Substitutions in a minibinder against Entamoeba nuclear transport factor 2

The target was nuclear transport factor 2 from Entamoeba.

Target sequence: MSQEQLIQFATQFVNVFYNAFDTNKANLANFFQQMSTLTFETSTVQGQQAVLEKIQSLPFSSTKHVVSVIDAQQIPSNGVTMVLIKVIGKLSIDNENPHLFTETFVLAQNNGNWFVLNDIMRLADI

Starting binder sequence: SKEEAEKQLENLANFAKTLMKFIDSKEDLDKFYKNILEFLKDFKESNGVDEEEYEKLIKEVKDQYEERLKELESQ

Every structure and outcome here was computed, not measured in an assay.

The first mutant carried L12M and L19I. In the starting design, which served as the reference, binder L12 rested on target F9 and W114, and L19 on target F13, V16 and F31. The pair greatly worsened predicted binding. No reliable binding arrangement emerged, suggesting that shape mattered as well as hydrophobicity at one or both sites.

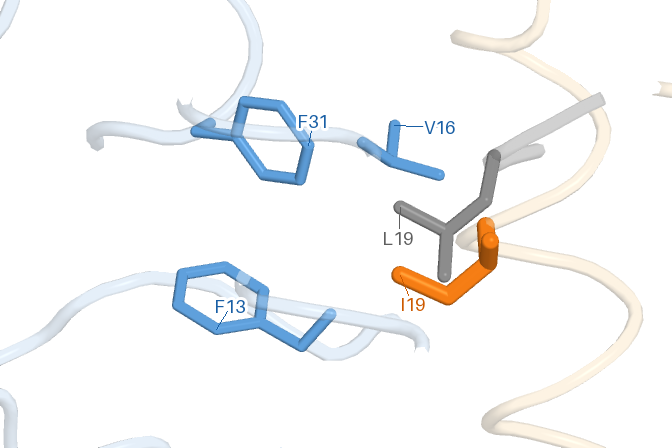
L19I beside target F13, V16 and F31, with the old side chain gray, the new one orange and target residues blue. In every panel, a dashed line is a polar contact in that particular model; a bond that most other predictions lack is treated as absent in the text.

F32S removed a binder ring that lay against target Q12 and V16. Once it was made, the binder was expected to grip far more loosely than the reference. The complex could not be modelled with confidence, probably because serine was too small and polar to cover the valine.

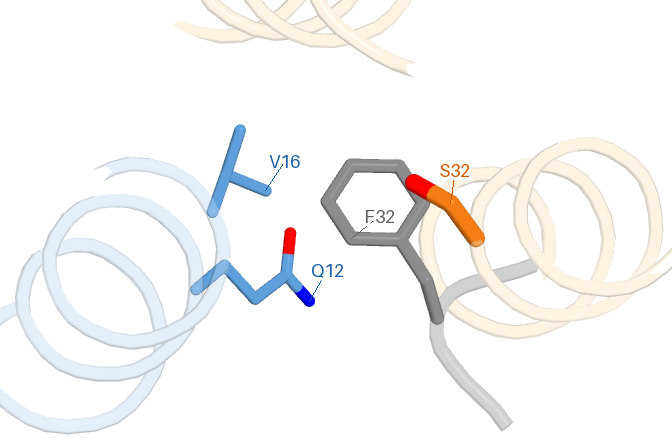
F32S beside target Q12 and V16.

F15Y and I36L altered a ring nestled against target F9, F13 and W114 and an isoleucine that grazed target Q12. The predicted effect on binding was strongly negative. The binder's placement became uncertain. Burying a hydroxyl among aromatic rings may have been costly, although I36L could also have contributed.

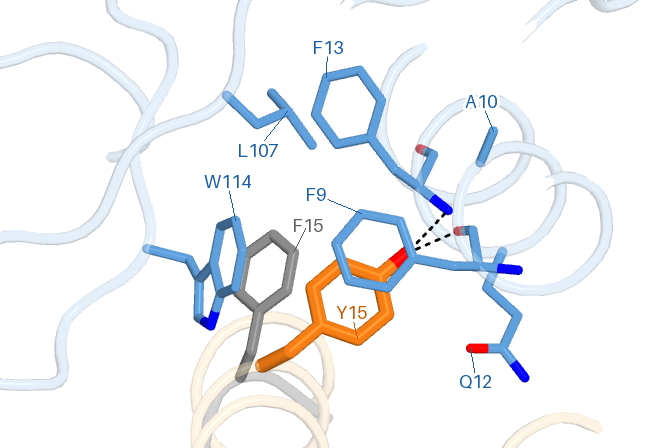
F15Y beside target F9, F13, L107 and W114.

F15R and F32T replaced both the ring in that aromatic cluster and the ring over target Q12 and V16. Together they sharply worsened computed binding. No dependable pose remained, plausibly because charged and polar groups now faced largely nonpolar surfaces.

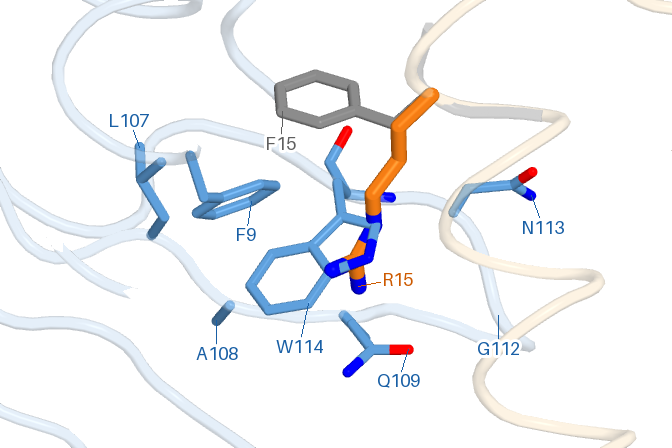
F15R, laid onto the reference pose, beside target F9, L107, Q109 and W114.

The next mutant combined D24I and F39N. Binder D24, in a loop, brushed target T23, while F39, in the second helix, covered target M1, Q5 and F9. With both substitutions, the predicted grip was much looser. I24 only skimmed target N19 and T23, and N39 target Q8. Binder T18 gained a hydrogen bond to the target W114 backbone, but F32 left target V16 and S46 lost its bond to target Q5. Removing the ring may have unseated the helix.

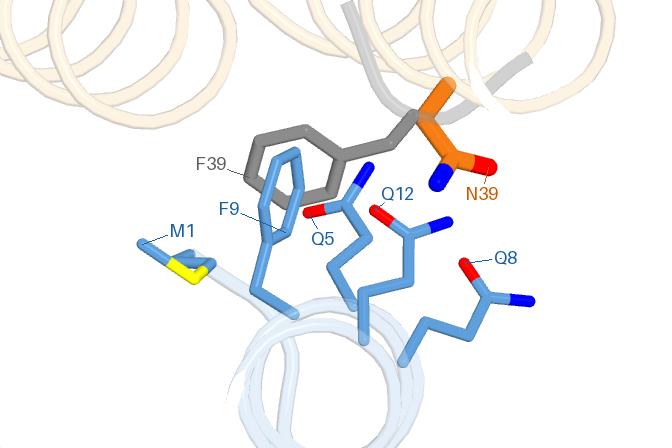
F39N beside target M1, Q5, Q8 and F9.

L12V shortened the leucine on target F9 and W114, while N35Q lengthened a side chain that scarcely reached target Q12. Their computed effect was strongly negative. Binder Q35 hydrogen-bonded to target Q12, and T18 to the target W114 backbone, but V12 merely grazed target M1 and F9. Binder F32, F39 and S46 lost their respective contacts with target V16, F9 and Q5. The new bonds apparently could not repay the lost packing.

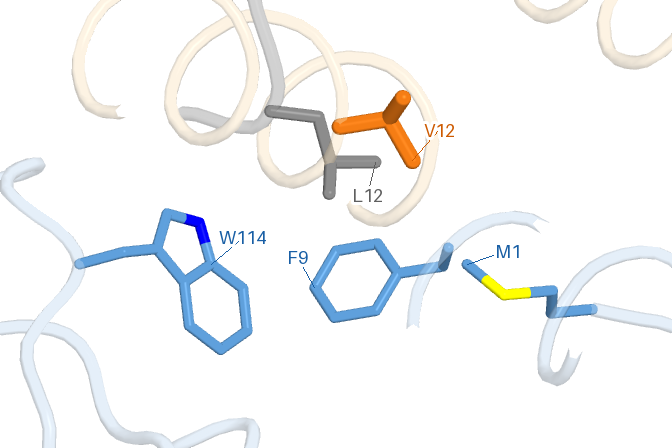
L12V beside target M1, F9 and W114.

F15W enlarged the ring in the aromatic cluster, and F22E replaced one lying on target N27, N30 and F31. This pair made predicted binding far worse. No trustworthy pose was available to explain why, though tryptophan may have been too bulky.

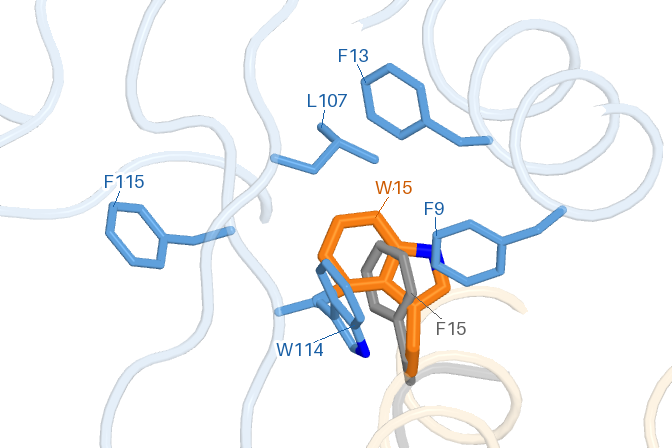
F15W beside target F9, F13, L107 and W114.

F32R put arginine in place of the ring on target Q12 and V16. Once it was made, the expected grip was far looser. The binder found no convincing placement, suggesting that a long, charged side chain could not stand in for a flat, nonpolar face.

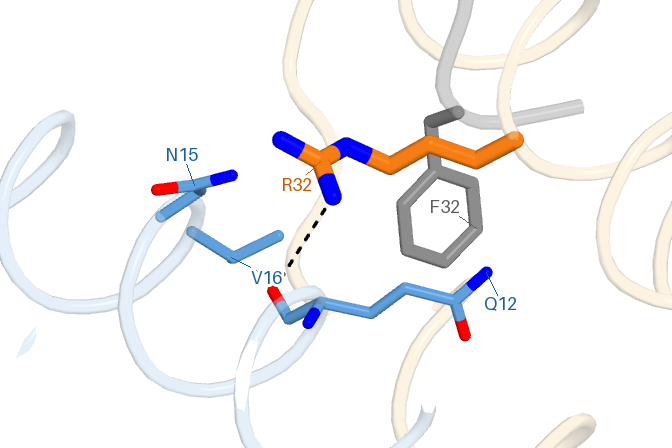
F32R beside target Q12, N15 and V16.

F15L and F22L exchanged the ring in the aromatic cluster and the ring on target N27, N30 and F31 for leucines. The modelled effect was strongly negative. Binder L15 kept target F9 and W114 but lost F13, whereas L22 kept its neighbours, meeting target N27 through a backbone hydrogen bond. Binder Q8 and F43 gained packing on target M1 and Q5 respectively, and S46 lost its bond to that glutamine. Leucine probably underfilled the cluster.

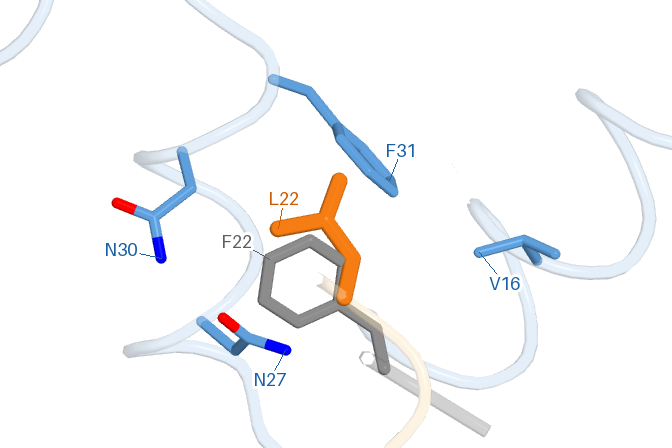
F22L beside target V16, N27, N30 and F31.

L19I and I36V changed the leucine on target F13, V16 and F31 and the isoleucine near target Q12. They greatly worsened predicted binding. As in the earlier mutant containing L19I, no reliable pose emerged, hinting that branching near the backbone suited position 19 poorly, although that substitution was never isolated.

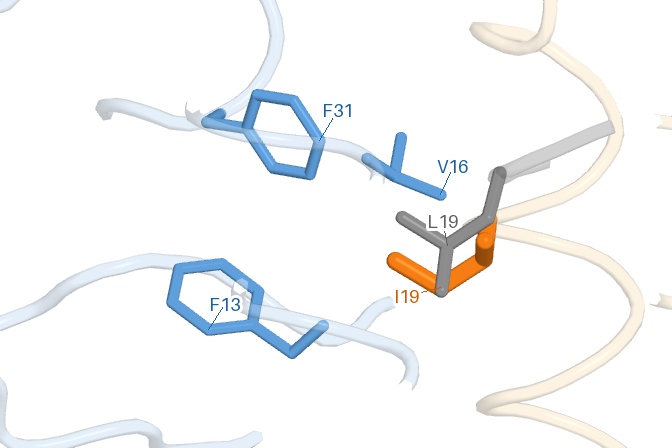
L19I beside target F13, V16 and F31.

Q8E added a charge to a binder residue that lightly touched target T81. With it, the binder was predicted to grip more tightly, and this mutant became the reference. E8 formed a hydrogen bond to target T81, perhaps helping because a carboxylate is a strong acceptor.

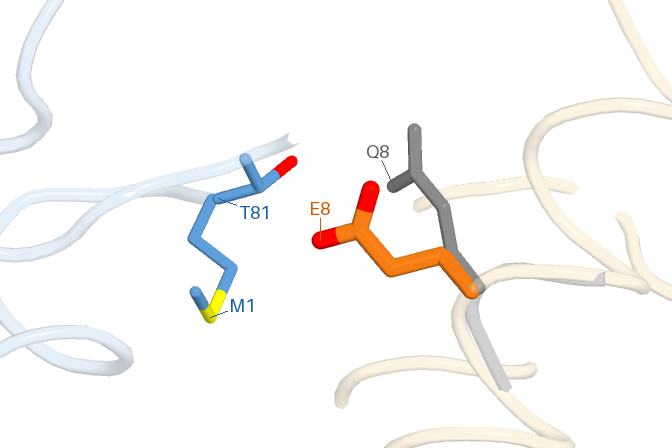
Binder Q8E beside target M1 and T81.

F32Y added a hydroxyl to the ring on target Q12 and V16, and D42N neutralized a residue that now only brushed target Q5 and Q8. The computed effect was strongly negative. Yet Y32 kept the same partners, and N42 made a backbone hydrogen bond with target Q5, so the contacts did not explain the loss.

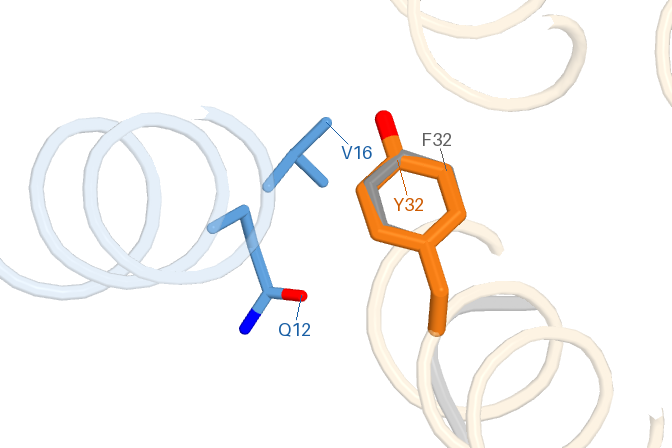
F32Y beside target Q12 and V16.

F22A removed the ring on target N27, N30 and F31, and N35E replaced the asparagine just within reach of target Q12. The pair improved predicted binding and joined Q8E in the reference. A22 still touched target F31, and E35 hydrogen-bonded to target Q12. Binder E8 moved its bond from target T81 to the M1 backbone. Binder N11 left target G112, exchanged its bond to target Q109 for packing, and gained a backbone bond with target W114. The ring was evidently dispensable here, but neither substitution could be credited alone.

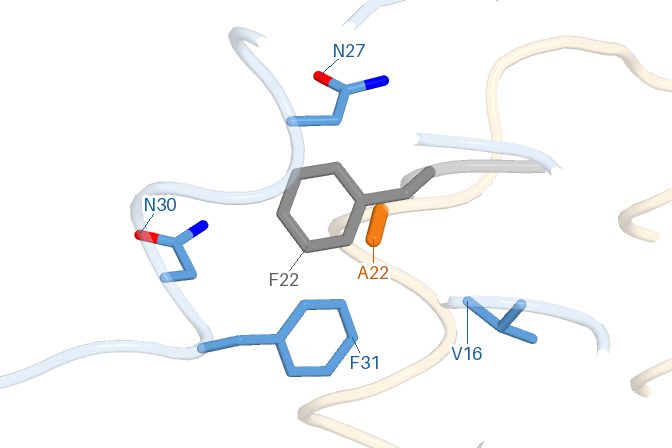
F22A beside target V16, N27, N30 and F31.

N11G removed the side chain resting on target Q109, and I36N made the residue grazing target Q12 polar. Once both were made, the expected grip was tighter, and both were carried forward. G11 only skimmed its neighbours, while N36 hydrogen-bonded to target Q12. Binder F15 gained target F31 and L107, and A22 a backbone bond with target N27. Binder F15 and L19 left target Q12, and E8 lost its bond to target M1. The pair may have let F15 settle deeper.

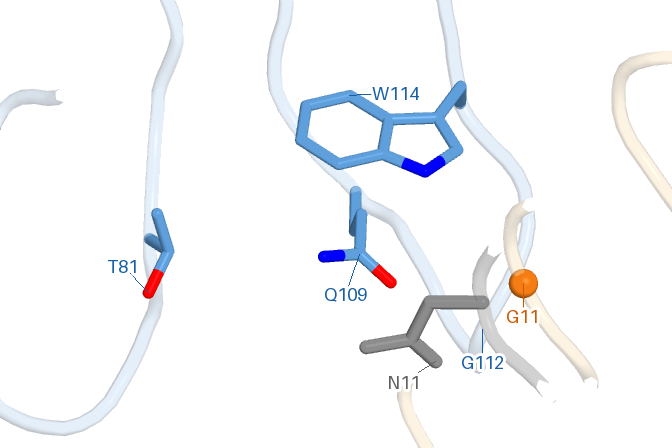
N11G beside target Q109, G112 and W114.

R68Q replaced an arginine in the binder's third helix that brushed target N27. Its predicted effect was about neutral, and the reference stood. Q68 made no lasting contact, and binder A22 lost its bond with target N27, suggesting that these interactions counted for little.

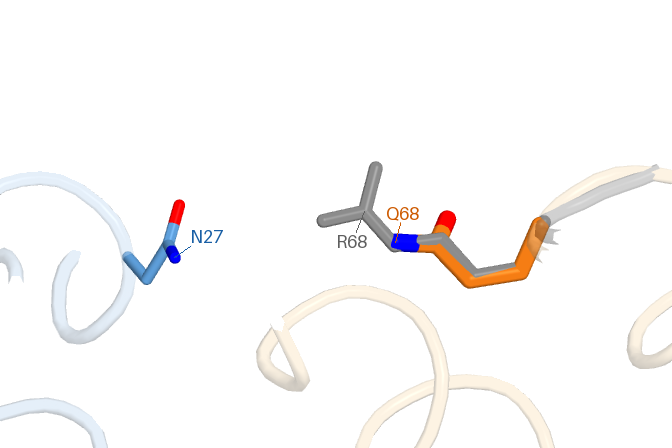
R68Q beside target N27.

F15I and I23V changed the ring now touching target F9, F13, F31, L107 and W114 and a loop residue on target V16. They made computed binding much worse. V23 kept its partner, but I15 held only target F9 and W114. New hydrogen bonds from binder E8, G11 and N14 to target Q74, W114 and G112, respectively, apparently could not compensate for an underfilled cluster.

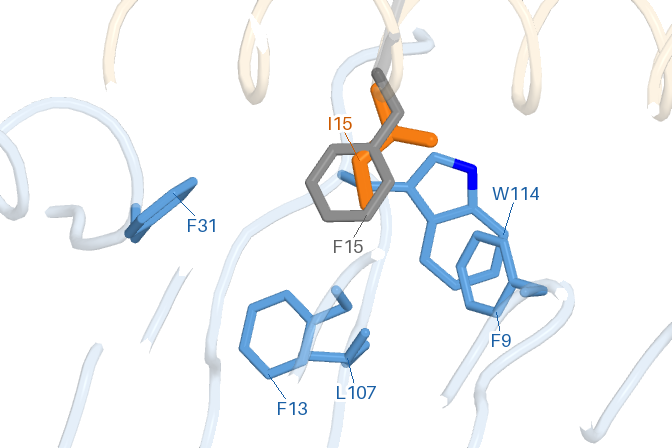
F15I beside target F9, F13, F31, L107 and W114.

E8N and D28N removed charges that lightly touched target M1 and N19, respectively. With both made, the binder was expected to grip about as tightly as the reference, which was retained. N8 had no steady partner and N28 still grazed target N19, so neither charge seemed important in this background.

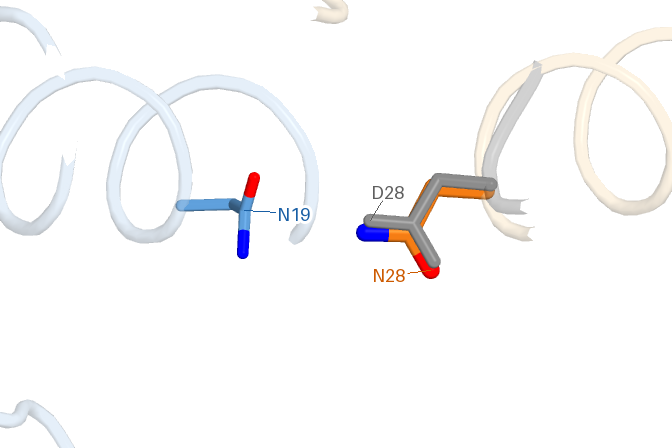
D28N beside target N19.

The best design carried Q8E, N11G, F22A, N35E and I36N. It was predicted to bind far better than the starting design, with a confidently modelled interface.

Final binder sequence: SKEEAEKELEGLANFAKTLMKAIDSKEDLDKFYKENLEFLKDFKESNGVDEEEYEKLIKEVKDQYEERLKELESQ

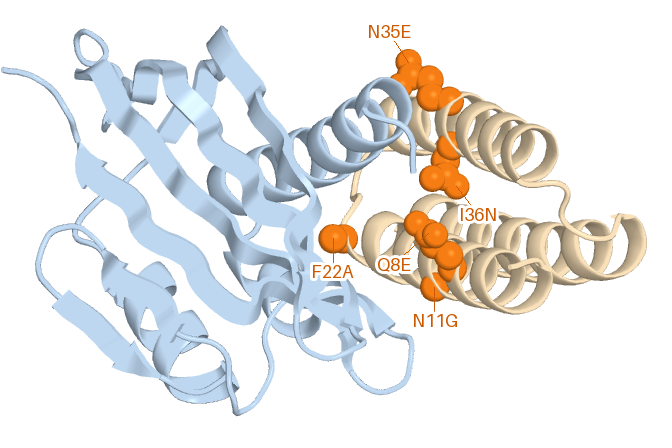
The final complex, with the target pale blue, the binder pale orange and the substituted side chains as orange spheres.

The predictions favored a closely fitted nonpolar core. At its centre, binder F15 met target F9, F13, F31, L107 and W114, flanked by L12 on target M1 and F9 and L19 on target F13, V16 and F31. From the second helix, F32 covered target Q12 and V16, and F39 covered target Q5, Q8 and F9. Every mutant that altered these phenylalanines or leucines fared far worse, although only position 32 was changed alone.

Around that core, the predictions favored small residues at binder positions 11 and 22, together with polar side chains at 35 and 36 able to reach target Q12. Glutamate at binder position 8 helped initially but later seemed replaceable. They argued against shrinking, enlarging, reshaping or adding polarity to the core side chains, even when new hydrogen bonds appeared elsewhere.